Researcher: The target is a YbaB/EbfC DNA-binding family protein from Pseudonocardiaceae.

Target sequence: MDRDPGAELSAIESMVADWEHRGAERLARVKEVTDRVAELSATESSADGSVTVTVGANGLPTDIKLAESAKDRPMSELSADIMATLRKAQSRIPRLMADVAGQAGLAGDSVVAHLLTKAEESFPSPEPDKPKTPGADDDYFDDMRMFRDKGAK

Starting minibinder: MSSDTVDKWRRADKIMRSLQSIREEAMEAIVELAEKIGSSPDSLEELRKEIERVISQYERDVEEALAQIS

Backbone model:
Amino acid sequence: MDRDPGAELSAIESMVADWEHRGAERLARVKEVTDRVAELSATESSADGSVTVTVGANGLPTDIKLAESAKDRPMSELSADIMATLRKAQSRIPRLMADVAGQAGLAGDSVVAHLLTKAEESFPSPEPDKPKTPGADDDYFDDMRMFRDKGAK
Amino acid sequence: MSSDTVDKWRRADKIMRSLQSIREEAMEAIVELAEKIGSSPDSLEELRKEIERVISQYERDVEEALAQIS
């Protein structure tokens, strides 16, 4: 039939322009995520509140605070709690990043999803091992620690 | 050589240069995000390869469509 090469080329130009427009919107959302991730922090405290640790998006600690009650603790226990609190704070980062991505409309984006998966590998959950369903036997360790507090001092 | 033919190749070349600019911008934005979250060099390389694959496939599809015009 009658082929119009100018019309065919215009259609390709329009298709590419539509793709550019969608790409620009996606890039704007990625830049929004980048800016908000730069402001992320996660703060956690030890069970007795004597240690508080804050980390940034890259997992580096930006603040460690010790309450006056920390003076009454054995140094080995305090050192262990600092490390445990740091790891707990770090483990919050992947979820915080996922929340930011979701708010920017990128929750289903394959590239962002890949980055979030890698963040989870870097900052794993503090749960140690669940190969079978032994969690029913190990549940409520936090409850046992609360009972320990009544007997300590 | 027909001016219509020269104009078509000029417009097709402009389309392909635009796609190259998009590739560079997309790569920059994603790498910046990956650096902010502390991704490892291996993770960055995997990501670069995936972005390259997706954009290169679109570029090939556009090139094929342009070739059918002539």

Modeller: All structures and binding outcomes here are computed predictions, and none has been measured.

Researcher: What happens with the binder replacements tyrosine 58 to phenylalanine and isoleucine 69 to valine?

Modeller: The variant ranks higher than the start and becomes the baseline. Without the hydroxyl, the ring at 58 in the second helix still lies against target Trp19 and also meets Val16, a suitably nonpolar neighbour. In the binder's tail, the shorter Val69 keeps target Pro5 but gives up Glu8, Leu9 and Ile12. Since the replacements come together, neither can take the credit.

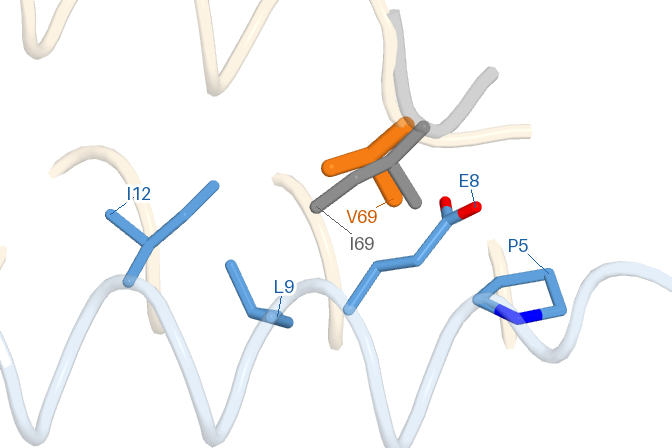
Isoleucine 69 to valine, with the old side chain in gray, the new in orange, and target Pro5, Glu8, Leu9 and Ile12 in blue. Each close-up shows one of several predicted models, with close polar atoms joined by dashes; the discussion ignores those that don't recur across predictions.

Researcher: What about isoleucine 22 to alanine, in the first helix?

Modeller: That is predicted to improve binding, and it is carried forward. Isoleucine rests against target Trp19 and Glu20, whereas alanine only grazes them. Lost contact doesn't explain a gain, though a small side chain may let the helix settle more comfortably beside the bulky tryptophan.

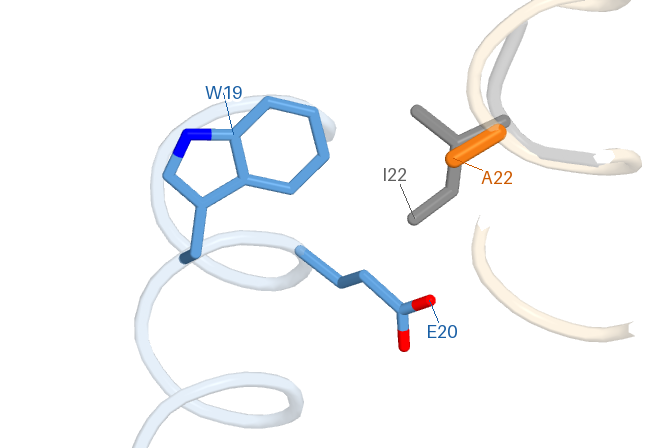
Isoleucine 22 to alanine, beside target Trp19 and Glu20.

Researcher: And leucine 19 to isoleucine, one turn earlier?

Modeller: It scores above the baseline and replaces it. Leucine touches target Val16 and Trp19; isoleucine holds only the tryptophan, against which binder Ala22 now also settles. The isomers are similarly hydrophobic but branch differently, so the benefit probably comes from shape.

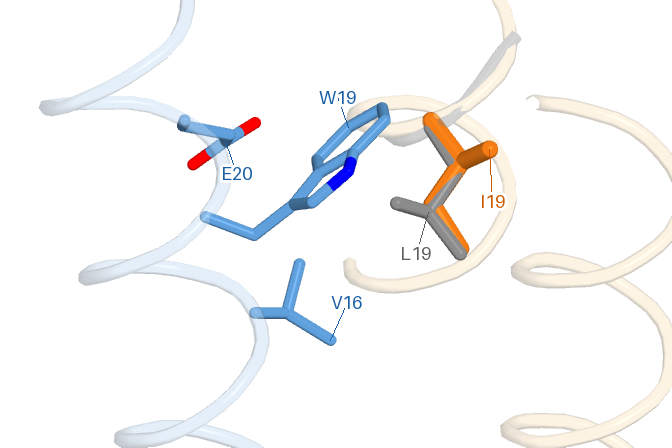
Leucine 19 to isoleucine, near target Val16, Trp19 and Glu20.

Researcher: Suppose we combine isoleucine 19 to leucine with alanine 29 to leucine.

Modeller: The variant ranks far lower and is dropped. No reliable bound arrangement emerges, so there are no new contacts to read. In the baseline, Ile19 sits on target Trp19, while Ala29 in the first helix just brushes target Leu27, Val30 and Thr34. Leucine at 19 has been compatible with a complex before, which makes crowding at 29 a suspect, but that replacement isn't isolated.

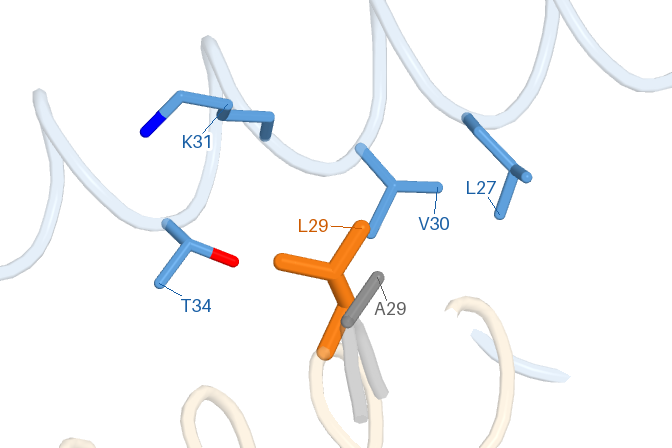
Alanine 29 to leucine, with target Leu27, Val30, Lys31 and Thr34.

Researcher: How does valine 54 to glutamate fare?

Modeller: It ranks about level, so valine stays. This second-helix position goes from having no consistent target contact to forming a salt bridge with target Arg26. Binder Ser43 gains a backbone hydrogen bond to target His114 and Phe58 reaches target Met15, but binder Ser18 loses its hydrogen bond to target Glu20. The gains and the loss may cancel.

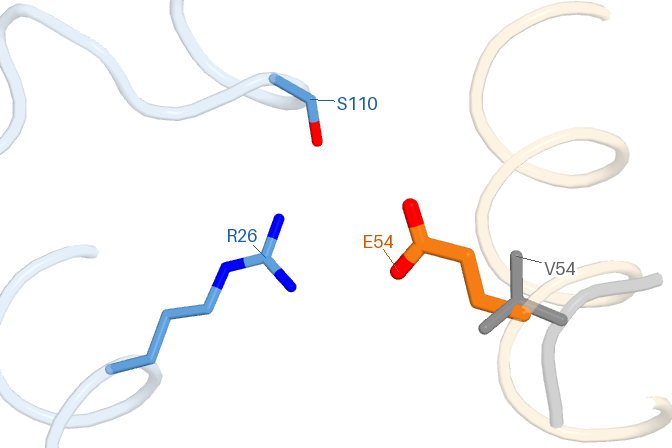
Valine 54 to glutamate, near target Arg26 and Ser110.

Researcher: What of glutamate 46 to threonine together with phenylalanine 58 to leucine?

Modeller: Together they are predicted to impair binding severely, leaving no trustworthy model of the complex, and both are discarded. In the baseline's second helix, Glu46 lies against target His114 and pairs with Lys118, while Phe58 covers target Val16 and Trp19. Threonine can't make that salt bridge and leucine lacks the broad aromatic face; either loss, or both, could be responsible.

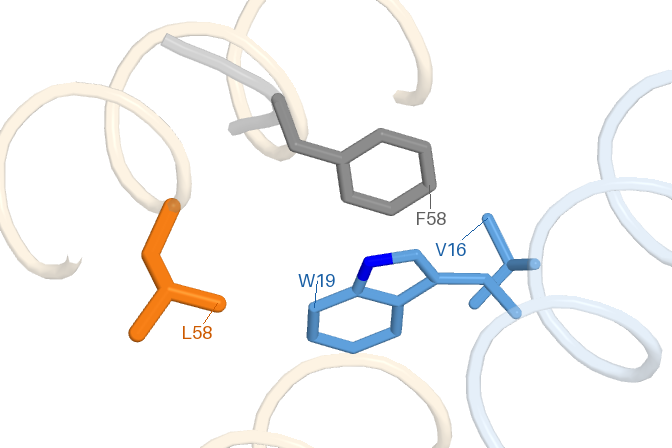
Phenylalanine 58 to leucine, with the variant overlaid on the earlier design's pose beside target Val16 and Trp19.

Researcher: How about alanine 26 to phenylalanine with leucine 47 to isoleucine?

Modeller: This pair ranks higher and becomes the baseline. In the first helix, alanine touches target Leu27, while the larger ring reaches target Arg26 and Val30. In the second, Ile47 keeps target His114 and Leu115 but leaves Val111. Binder Ile19, Glu25 and Ile30 pick up target Val16, Leu27 and Val30 respectively, and binder Glu32 no longer sits near the like charge of target Asp35. Fuller packing plausibly helps, though the two contributions can't be separated.

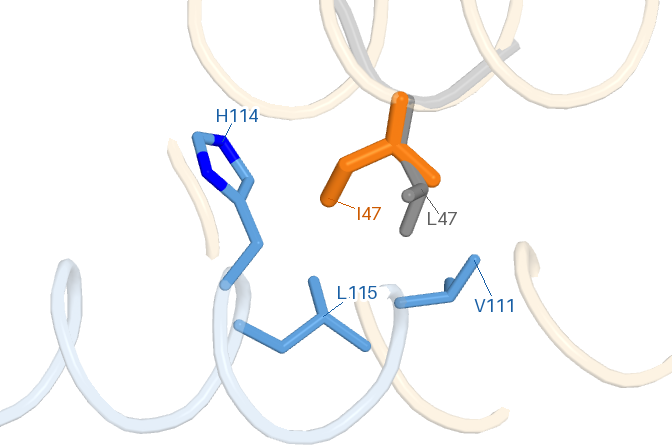
Leucine 47 to isoleucine, among target Val111, His114 and Leu115.

Researcher: What do arginine 11 to alanine and isoleucine 30 to methionine do?

Modeller: They score far below the baseline and aren't kept. Both lie in the first helix. Ala11 still touches target Leu9 but lacks arginine's hydrogen bond to target Ser10 and salt bridge with Glu13. Met30 meets target Val30 and Val111 just as isoleucine does, and binder Ile55 loses target Trp19. The missing polar bonds are the most visible explanation, but the more flexible methionine may contribute.

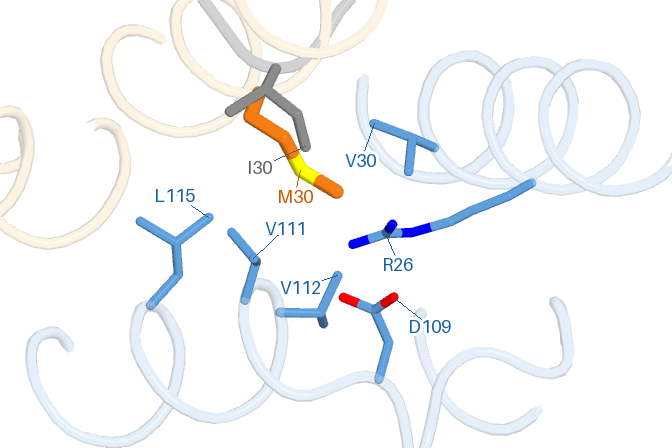
Isoleucine 30 to methionine, with target residues including Val30, Val111 and Leu115.

Researcher: In the tail, what about valine 69 to isoleucine plus serine 70 to lysine?

Modeller: Predicted binding is essentially unchanged, and the baseline stands. Ile69 adds target Leu9 and Ile12 to the Pro5 and Glu8 that valine now touches, while Lys70 largely loses serine's contact with target Pro5. Extra packing at this end brings no evident net benefit, perhaps because a chain terminus is mobile.

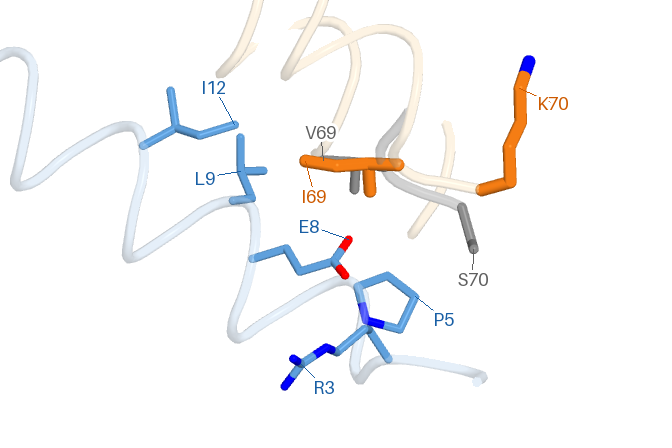
Valine 69 to isoleucine and serine 70 to lysine, near target Arg3, Pro5, Glu8, Leu9 and Ile12.

Researcher: And valine 54 to glutamate on the present baseline?

Modeller: Here it is predicted to improve binding, and it is adopted. Glutamate again bridges to target Arg26 where valine has no steady partner. This time binder Ala34 gains target Leu115 and binder Glu50 hydrogen-bonds to target His114, while Ser70 slips off target Pro5. The salt bridge appears in both variants, so it can't be the whole explanation. Its value seems to depend on the surroundings, which now include binder Phe26 against that same arginine.

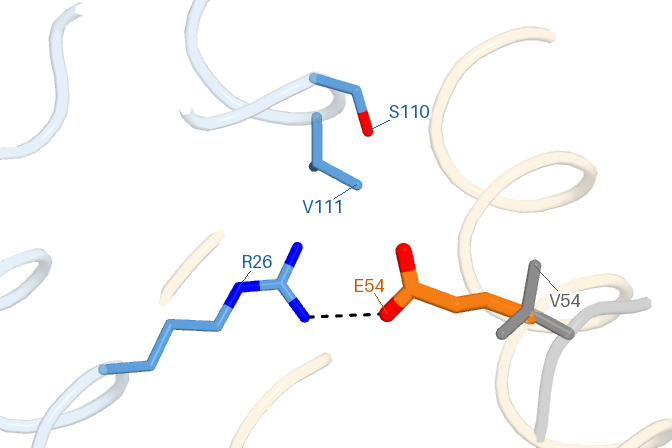
Valine 54 to glutamate, with target Arg26, Ser110 and Val111.

Researcher: What comes of phenylalanine 26 to methionine and isoleucine 47 to valine?

Modeller: The variant scores on a par with the baseline and isn't carried forward. Met26 retains target Arg26 and Leu27 but misses Val30, while Val47 adds target Val111 to His114 and Leu115. Binder Glu46 trades its salt bridge with target Lys118 for a hydrogen bond to His114, and nonpolar contacts shift elsewhere. Both positions appear to tolerate another hydrophobic shape, at least in combination.

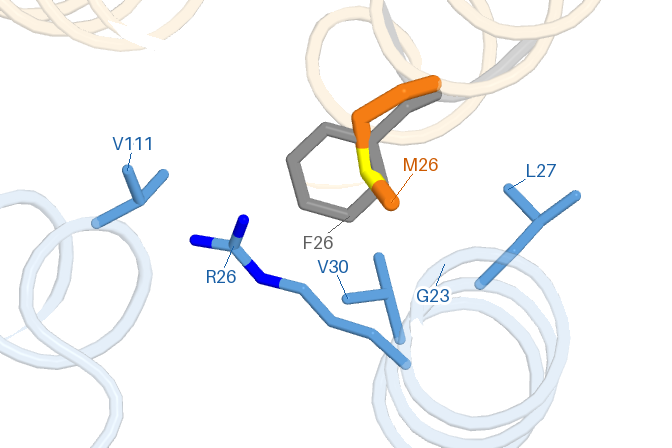
Phenylalanine 26 to methionine, near target residues including Arg26, Leu27 and Val30.

Researcher: Does glutamate 32 to aspartate matter?

Modeller: It makes little difference to the ranking, so glutamate remains. The shorter acid in the first helix scarcely reaches target Thr34, which glutamate lies against, and binder Lys36 loses that threonine too. Those contacts seem to contribute little.

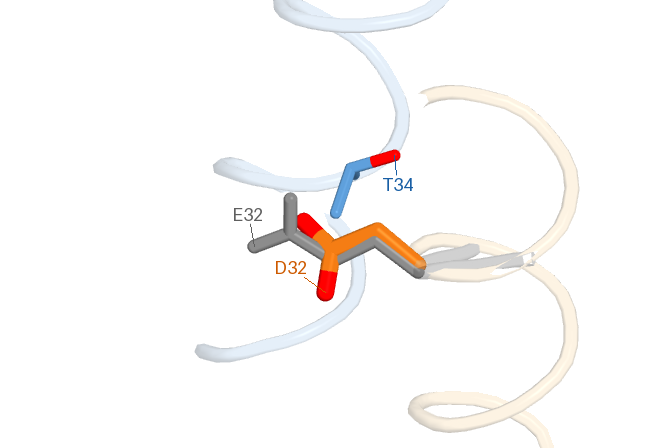
Glutamate 32 to aspartate, beside target Thr34.

Researcher: What about serine 70 to leucine?

Modeller: The two designs rank alike, and serine stays. This terminal residue only skims target Arg3, Pro5 and Glu8, and leucine finds no lasting partner, while binder Val69 exchanges target Pro5 for Leu9. A hydrophobic side chain presumably offers little when nothing buries it.

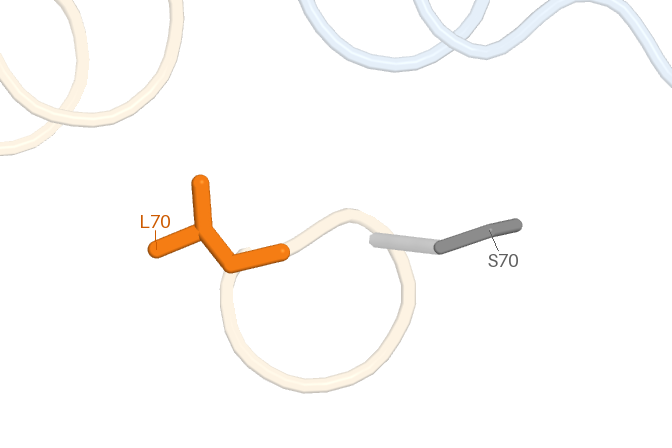
Serine 70 to leucine, with the old binder overlaid on the new pose and no target residue near enough to draw.

Researcher: And glutamate 50 to alanine, in the second helix?

Modeller: Predicted binding holds about steady, and the baseline is retained. Alanine gives up both the packing on target Val111 and the hydrogen bond to His114, and binder Ala34 loses target Leu115. Those contacts appear alongside the earlier gain from Glu54, yet this result suggests they are dispensable.

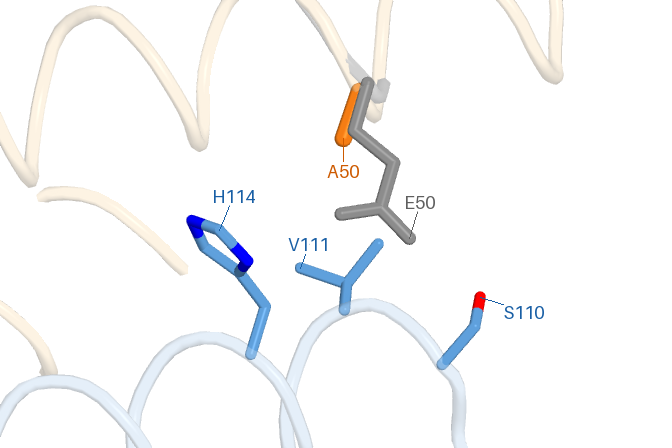
Glutamate 50 to alanine, near target Ser110, Val111 and His114.

Researcher: How do lysine 36 to threonine and alanine 65 to leucine compare?

Modeller: They score level with the baseline, and neither is adopted. In the first helix, Thr36 keeps target Ala38 and swaps Thr34 for Val37. In the second, Leu65 extends alanine's contact with target Ile12 to include Met15. These nonpolar pairings look suitable, and the contacts don't reveal why no gain follows.

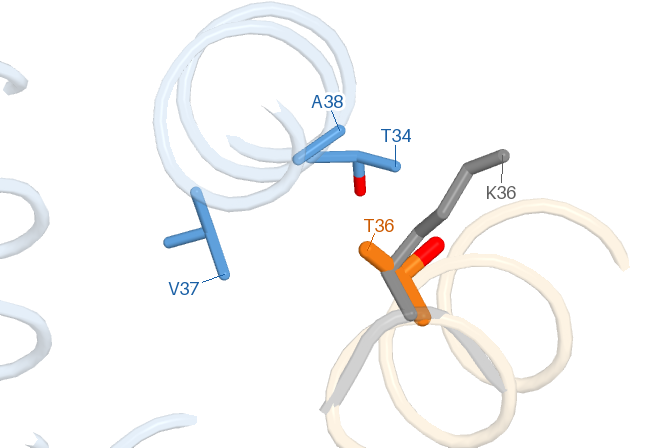
Lysine 36 to threonine, with target Thr34, Val37 and Ala38.

Researcher: What happens with leucine 33 to tyrosine?

Modeller: It ranks lower, so leucine stays. From the first helix, leucine nestles against target Val33, Thr34 and Leu115. Tyrosine keeps Thr34 but turns toward target Leu27, Val30 and Lys31, and neighbouring contacts shift, with binder Phe26 losing target Val30. The larger, hydroxyl-bearing ring probably doesn't fit the nonpolar site that leucine fills.

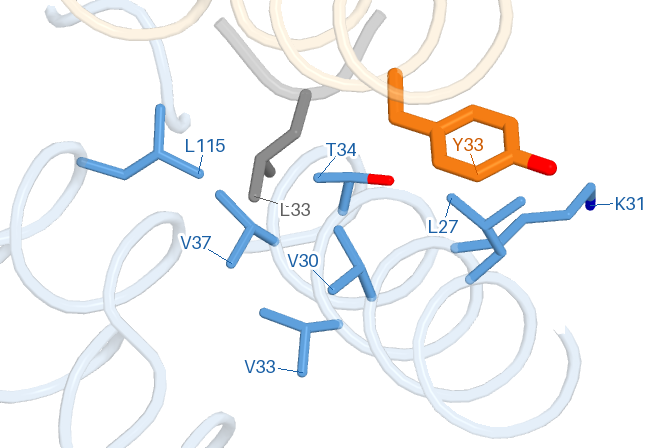
Leucine 33 to tyrosine, among target residues including Leu27, Val30, Val33, Thr34 and Leu115.

Researcher: Which design comes out best overall?

Modeller: The current baseline, carrying Ile19, Ala22, Phe26, Ile47, Glu54, Phe58 and Val69. It ranks far higher than the start, with a confidently predicted interface.

Final sequence: MSSDTVDKWRRADKIMRSIQSAREEFMEAIVELAEKIGSSPDSLEEIRKEIEREISQFERDVEEALAQVS

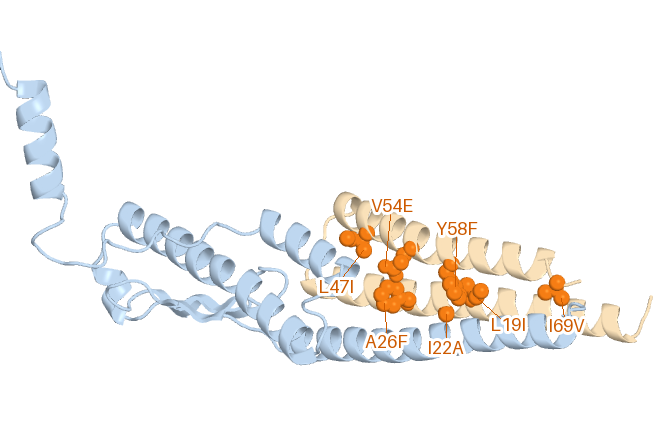
The final complex, with the target in pale blue, the binder in pale orange and side chains that differ from the start as orange spheres.

Researcher: So what does this target want from a binder?

Modeller: The predictions favor two helices presenting a closely fitted hydrophobic face. Around target Val16 and Trp19, that means isoleucine at binder position 19, a small residue at 22 and an aromatic ring at 58, although the ring is never changed alone. Against target Val30, Val33, Val111 and Leu115, they favor a large nonpolar side chain at binder position 26, leucine at 33, and branched aliphatic residues at 30, 37 and 47.

Charged partners complete the modelled interface: binder Arg11 with target Glu13 and, once the surrounding packing suits it, binder Glu54 with target Arg26. Binder Glu46 pairs with target Lys118, though that bridge can give way to a hydrogen bond. Positions 32, 50 and 70 appear tolerant, and adding bulk to the tail brings no predicted gain.

The predictions argue against tyrosine at 33. Leucine at 29, alanine at 11, methionine at 30, threonine at 46 and leucine at 58 also call for caution, although each fares badly only as half of a pair.